Student: The target is an Imm44 family immunity protein from Alteromonadales: MKFFLRGEIDGTKPEDQIDRKFQVASHYVSEKLTPIIEAENYGSEVAELNIIPIIVKLSDEMKAAGWHKERKLFKRKTHSTDFRLRIDYDEFCNGSDEQRIKLIIGNIIESVRILSHRANKSFDGQRLESDIQKCFSVSVT

The starting minibinder is: QSYLLRIFLDDGSINAALVQGATEKEFDKFADYLEENITDELSDDDVYELTRSFLESYFKPKGKKFYLQRV

Predicted structure:
């Protein structure tokens, strides 16, 4: 499997700083994570994995209303070969470089999990996270 | 209290639902319902309608204010 992390964010512009912050974080992730993801021992049969980031911005009304606690759900895409990385605008823009890296890694792990499930193969998320931790100074747990 | 649920859809859009004046138990009922009833067979429009209909059938009669945005 070949792994590609796009250097641009789909569905956004002309917000000037989001793409730069993504390119900085994505360069660090791609350099270290590509050998791990391309290794055949993860059991992925996908020839290419394309990650396409999409920035999500909540309305000013919802931000002003505020919330105490949040929960996230993911609808699985059973018929797509590409994966869209859904990045929360506020989490990505207001976070540290380490938090941005963790967001990207977490979404890549979720994408591999979905691909393994679509290929009717077992997925060992703990093993994948352990292999990633061996290559990074940042904990993914 | 106020609670946010975000549902990440196949086309890259997000349903963002904010409920005000709910308990954690009521919010978890909402989130658990959607988690259980969102299947691969539903379109992203069907998932939006499922989200909207729960808000209107469960929270609206209780007098709870809510916001729903598809991004």

How does it sit?

Tutor: Its first strand pairs backbone to backbone with the target between His68 and Lys75. Binder Leu4 and Leu18 meet target Trp67, while acidic residues on the first helix form salt bridges to target Lys69 and Arg71. All structures and outcomes here come from computation, with nothing measured experimentally.

Student: Take Phe8Tyr+Ile14Met. Phe8 lies against target Lys72, Phe74 and Arg86, and Ile14, on the second strand, against target Val56 and Arg86.

Tutor: It ranks better and becomes the template. Tyr8 keeps those neighbors and adds target Leu85, while Met14 retains only Arg86. A hydroxyl may suit this partly polar patch, but either edit could be responsible.

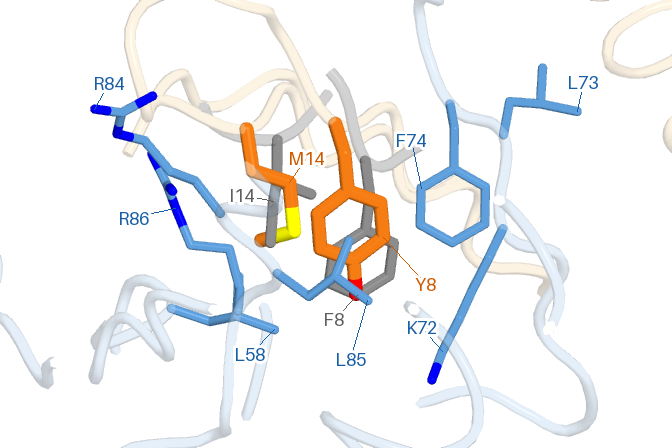
Phe8Tyr+Ile14Met near target Lys72, Phe74, Leu85 and Arg86, with old side chains gray, new ones orange and target residues blue. These views use one predicted model apiece and draw its polar contacts as dashes; the text follows the consensus of the predictions, so the two can differ.

Student: What about Leu18Phe? That second-strand leucine touches target Met62, Gly66 and Trp67.

Tutor: Predicted affinity is lower, and no reliable pose emerges. The rigid ring may fit this hydrophobic spot less well than leucine.

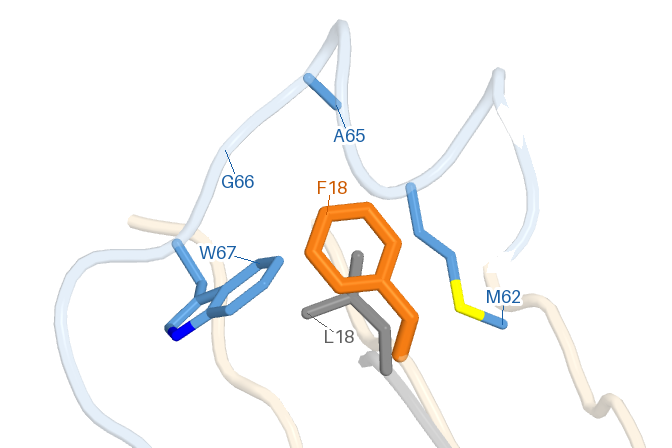
Leu18Phe beside target Met62, Gly66 and Trp67.

Student: And Gln1Ser+Leu4Trp+Phe27Gln? Gln1 touches target His68, Leu4 target Trp67 and Glu70, and Phe27, on the first helix, target Arg71.

Tutor: It ranks far worse, with the binder's placement uncertain. Tryptophan may crowd the paired strands, or losing Phe27 may loosen the helix; the effects cannot be separated.

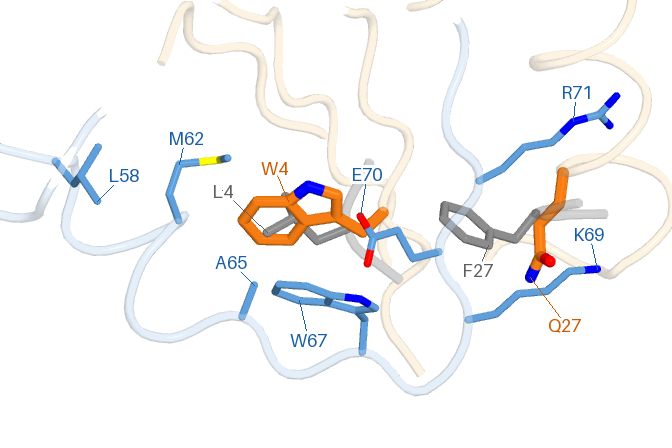
Leu4Trp and Phe27Gln with target Trp67, Glu70 and Arg71.

Student: In Leu5Asp+Asp40Trp, the old leucine rests on target Arg71 and Leu73, and the loop aspartate on target Arg76.

Tutor: The pair is predicted to be severely damaging and gives no dependable complex. Aspartate forms strands poorly and would put a charge against target Leu73, though Trp40 may share the blame.

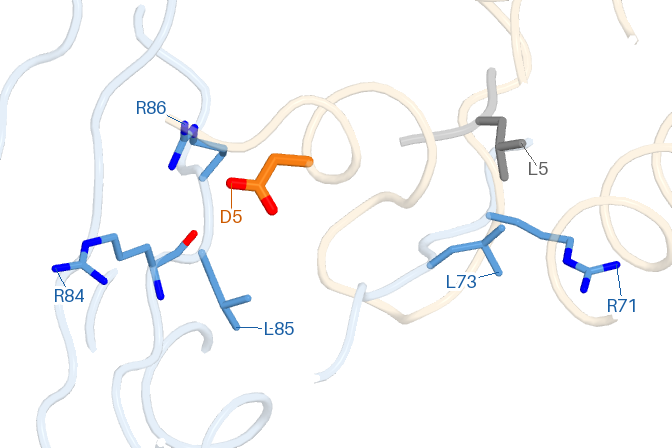
Leu5Asp, laid onto the earlier design's pose, near target Arg71 and Leu73.

Student: How does Ser2Thr+Leu4Tyr fare? Both original residues contact target Trp67, with Leu4 also against target Glu70.

Tutor: It underperforms in silico. Thr2 keeps serine's contacts and Tyr4 additionally reaches target Leu58, but binder Arg6 stops packing against target Glu70. Perhaps the ring disturbs its neighbors.

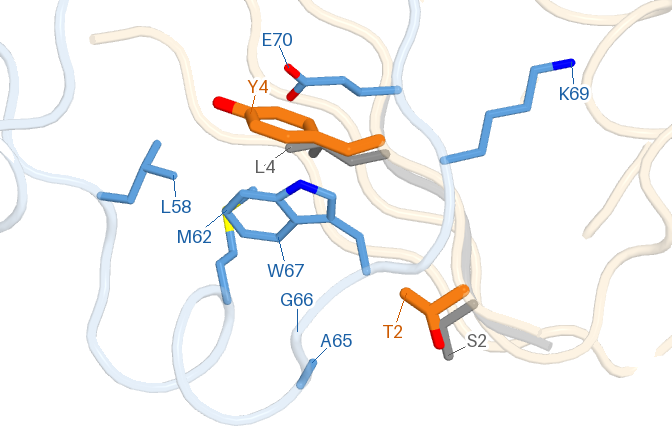
Ser2Thr+Leu4Tyr beside target Leu58, Trp67 and Glu70.

Student: What if Leu4Arg alone replaces that leucine beside target Trp67 and Glu70?

Tutor: The design ranks worse and cannot be placed with confidence. Despite the nearby glutamate, the site seems to prefer a compact hydrophobic side chain.

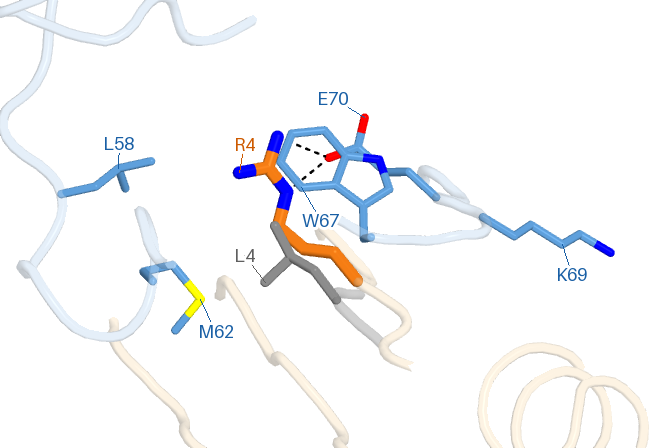
Leu4Arg near target Trp67 and Glu70.

Student: Consider Thr39Asp+Asp40Glu, in a loop. Thr39 grazes target Lys75, and Asp40 leans on target Arg76.

Tutor: These edits are predicted to be tolerated, without a gain, so the template stays. Asp39 still only grazes the lysine, and Glu40 hydrogen-bonds to target Thr78 instead. Neither forms a salt bridge, which may be why the added charge does little.

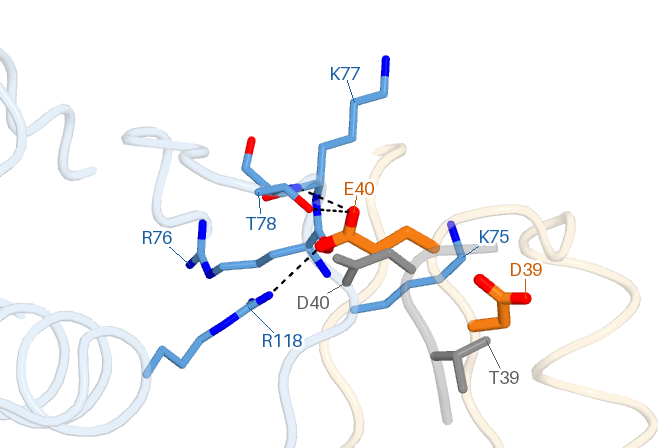
Thr39Asp+Asp40Glu alongside target Lys75, Arg76 and Thr78.

Student: And Leu18Arg+Leu34Trp? Leu18 sits on target Met62, Gly66 and Trp67, while Leu34, on the first helix, brushes target Leu73.

Tutor: Predicted affinity is lower. Trp34 spreads over target Leu73, Phe74 and Lys75, and Arg18 hydrogen-bonds to the backbone of target Ala65 and Gly66 but leaves Met62 and Trp67. The new contacts may not repay that lost hydrophobic packing.

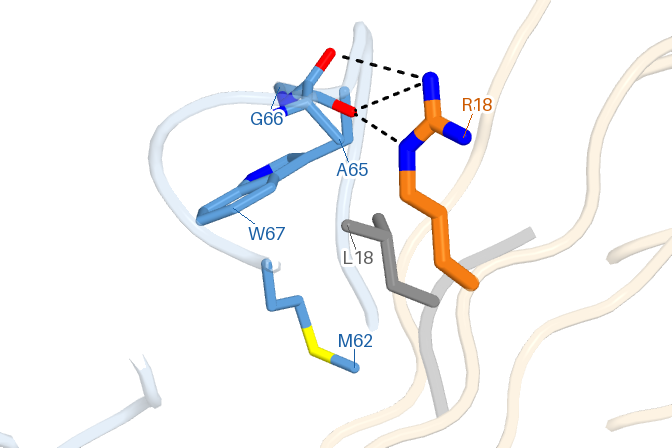
Leu18Arg with target Met62, Ala65, Gly66 and Trp67.

Student: Now Leu5Met+Asp44Glu+Gln69Met. Leu5 touches target Arg71 and Leu73, and Asp44, on the second helix, pairs with target Lys75. Gln69, on the third strand, hydrogen-bonds to the backbone of target Lys57 and Ser59.

Tutor: It ranks about level with the template, which stands. Met5 preserves leucine's contacts, Glu44 loses the salt bridge, and Met69 packs on target Leu58, Ser59 and Met62 without the hydrogen bonds. Those polar links seem dispensable, unless gains elsewhere mask their loss.

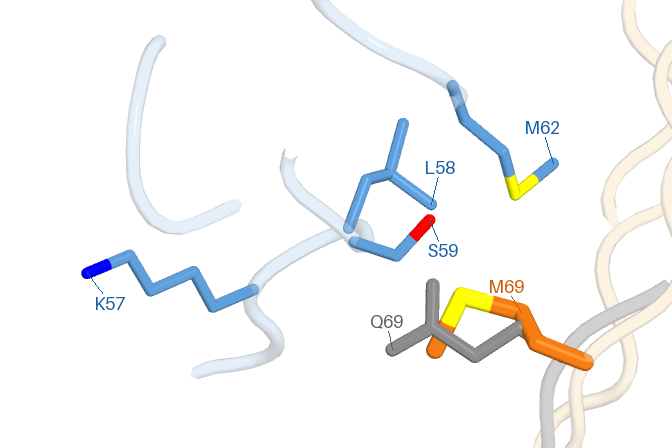
Gln69Met by target Lys57, Leu58, Ser59 and Met62.

Student: What about Tyr8Phe+Gln20Leu? Tyr8 contacts target Lys72, Phe74, Leu85 and Arg86, and Gln20 skims target Ala65.

Tutor: Predicted affinity is essentially unchanged, and the edits are not kept. Phe8 gives up Leu85, while Leu20 stays marginal. The hydroxyl apparently matters little in this template.

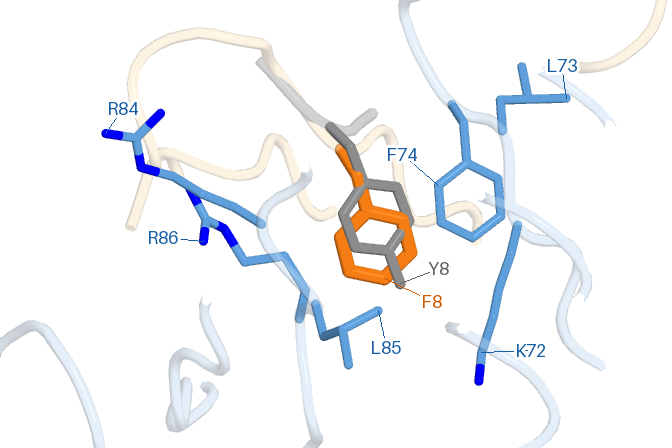
Tyr8Phe near target Lys72, Phe74, Leu85 and Arg86.

Student: Then Arg6Glu, in the paired strand. Arg6 forms a salt bridge with target Glu70 and lies against target Lys72.

Tutor: It outperforms the template in silico by a wide margin and replaces it. Glu6 keeps the backbone pairing and forms a salt bridge with target Arg86, while binder Tyr8 gains target Ile54 and Arg84. With target Lys72 and Arg86 close by, an acid probably suits this spot despite repulsion from Glu70.

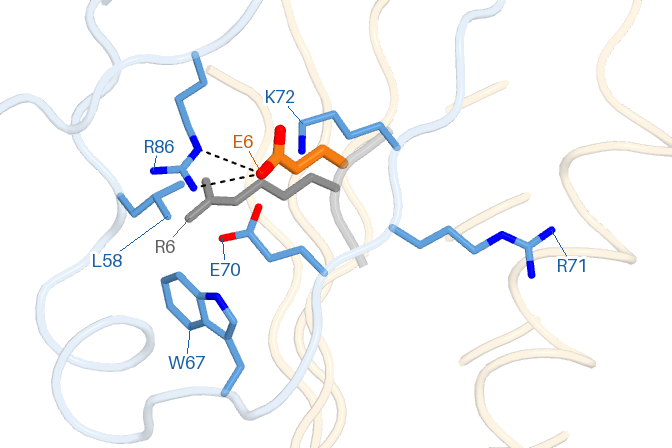
Arg6Glu among target Glu70, Lys72 and Arg86.

Student: How about Met14Ala+Leu34Arg? Met14 rests on target Arg86, and Leu34 lightly touches target Leu73.

Tutor: It ranks far worse, with no trustworthy pose. Alanine removes most of a packing side chain, and arginine brings positive charge toward a basic surface; either could hurt.

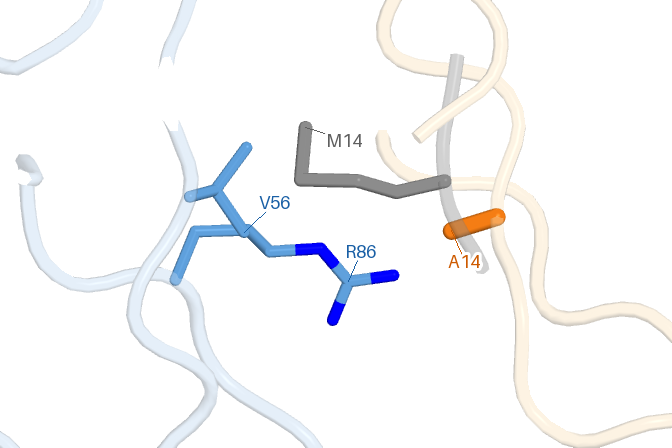
Met14Ala near target Val56 and Arg86.

Student: And Glu6Arg+Ile7Thr+Tyr8Phe? Glu6 pairs with target Arg86 and Ile7 touches target Leu73. Tyr8 nestles among target Ile54, Lys72, Phe74, Arg84 and Leu85, hydrogen-bonding to the Arg86 backbone.

Tutor: Predicted affinity is much lower. Arg6 trades Arg86 for target Glu70 and Asp88, Thr7 hardly reaches Leu73, and Phe8 loses the hydrogen bond along with Ile54, Arg84 and Leu85. Undoing Arg6Glu is the likeliest cause, since that edit alone matters so much.

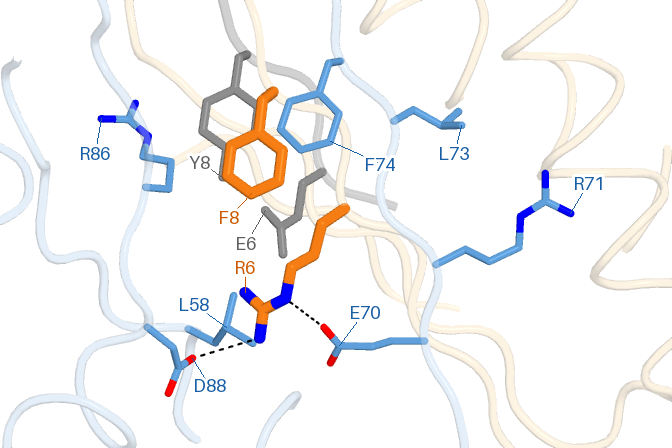
Glu6Arg and Tyr8Phe with target Glu70, Phe74, Arg86 and Asp88.

Student: Take Ile7Thr+Lys29Arg+Val71Lys. Ile7 contacts target Leu73, Lys29 on the first helix has no lasting target partner, and the terminal Val71 touches target Val56.

Tutor: The combination is predicted to be advantageous and becomes the template. Thr7 holds Leu73, which binder Leu34 now packs against too. Arg29 still has no partner, and Lys71 only brushes target Asp10, Gly11 and Val56. These contacts don't clearly explain the gain.

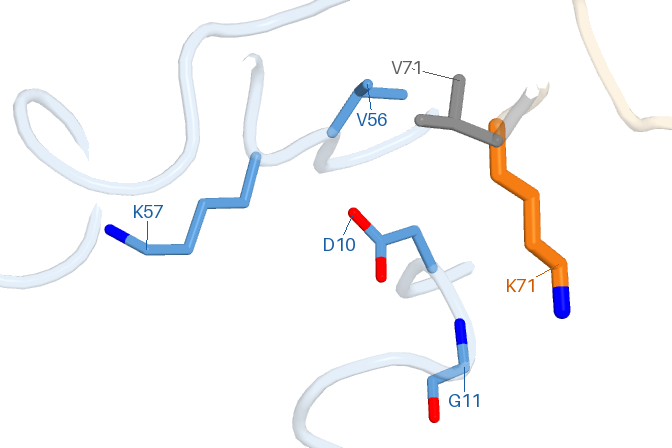
Val71Lys near target Asp10, Gly11 and Val56.

Student: What of Gly12Tyr+Val47Asp? Gly12, on the second strand, skims target Glu8, Ile54 and Arg84, and Val47, on the second helix, rests on target Lys75.

Tutor: It underperforms badly in silico. Neither new residue holds a target contact, and binder Asp10 loses its salt bridge to Lys75. The backbone may need glycine's flexibility, or valine may help position that lysine.

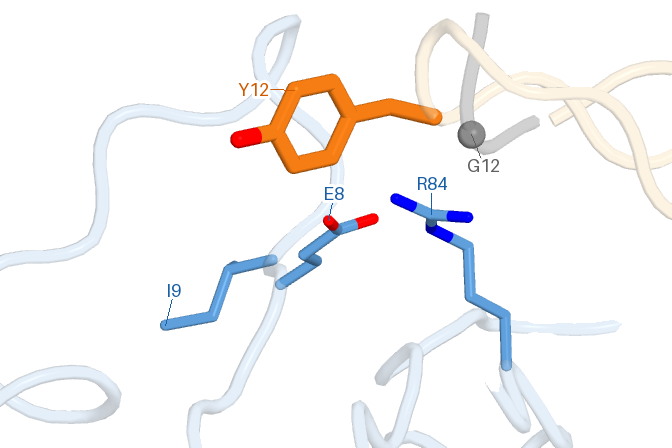
Gly12Tyr by target Glu8, Ile9 and Arg84.

Student: And Tyr8Lys+Leu9Glu+Leu42Tyr? Tyr8 fills its site by target Phe74 and Leu85, Leu9 grazes target Lys75, and the loop backbone at Leu42 hydrogen-bonds to that lysine.

Tutor: This is predicted to be very damaging. Tyr42 keeps the bond, but Glu9 makes no stable contact, and Lys8 packs only on Phe74 and loses its backbone pairing with Lys75. Swapping a ring for a positive charge among basic residues plausibly contributes.

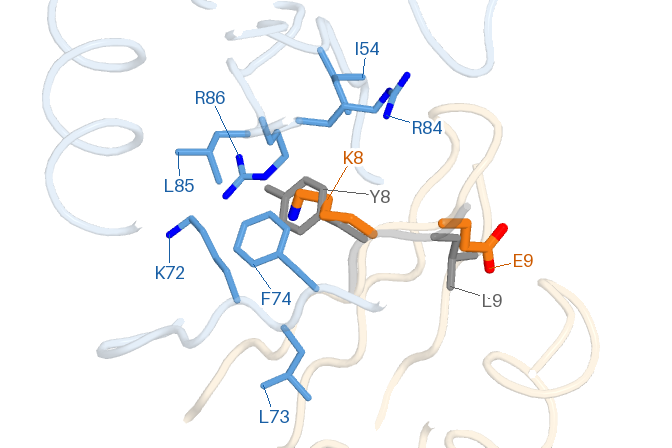
Tyr8Lys and Leu9Glu near target Lys72, Phe74, Arg84 and Arg86.

Student: What about Leu4Phe+Asp10Glu+Leu18Arg? Leu4 touches target Trp67 and Glu70, Leu18 target Met62 and Trp67, and the loop's Asp10 forms salt bridges with target Lys75 and Arg76.

Tutor: It ranks far worse, and no convincing arrangement is found. Losing both leucines around Trp67 is a likely reason, though Glu10 may add to it.

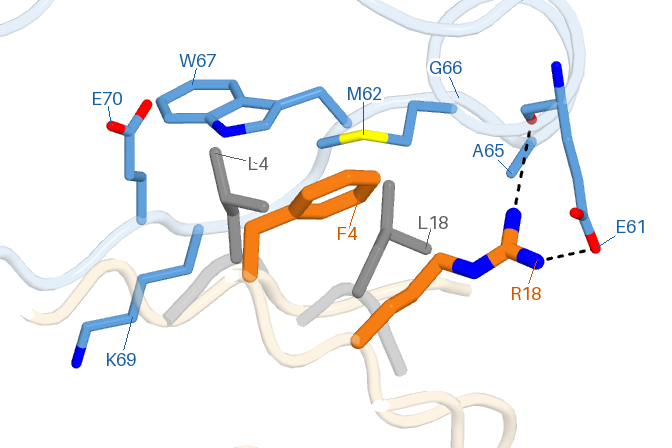
Leu4Phe and Leu18Arg around target Met62, Trp67 and Glu70.

Student: Which design is best overall?

Tutor: The one carrying Arg6Glu+Ile7Thr+Phe8Tyr+Ile14Met+Lys29Arg+Val71Lys, which ranks far better than the start and has a confidently predicted interface. Its sequence is: QSYLLETYLDDGSMNAALVQGATEKEFDRFADYLEENITDELSDDDVYELTRSFLESYFKPKGKKFYLQRK

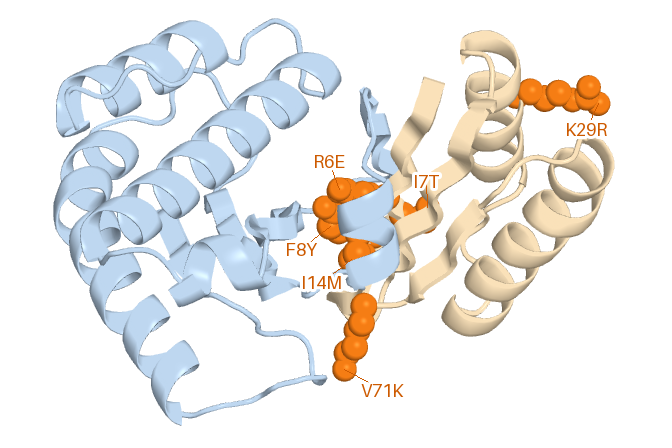
The final complex, with the target pale blue, the binder pale orange and side chains that differ from the start as orange spheres.

Student: So what does this target want from a binder?

Tutor: The predictions favor a strand paired along target His68 to Lys75, with leucines at binder positions 4 and 18 against target Trp67. Along that strand they favor a hydrophobic residue at 5, an aromatic ring at 8 and, most clearly, glutamate at 6 to meet target Arg86. The best design also keeps methionine at 14, acidic helix residues toward target Lys69 and Arg71, and Asp10 and Val47 around target Lys75.

They disfavor aromatic or arginine replacements at 4 and 18, and arginine at 6. Aspartate at 5 or 47, lysine at 8, tyrosine at 12, alanine at 14 and arginine at 34 also look risky, although each appears only alongside other edits.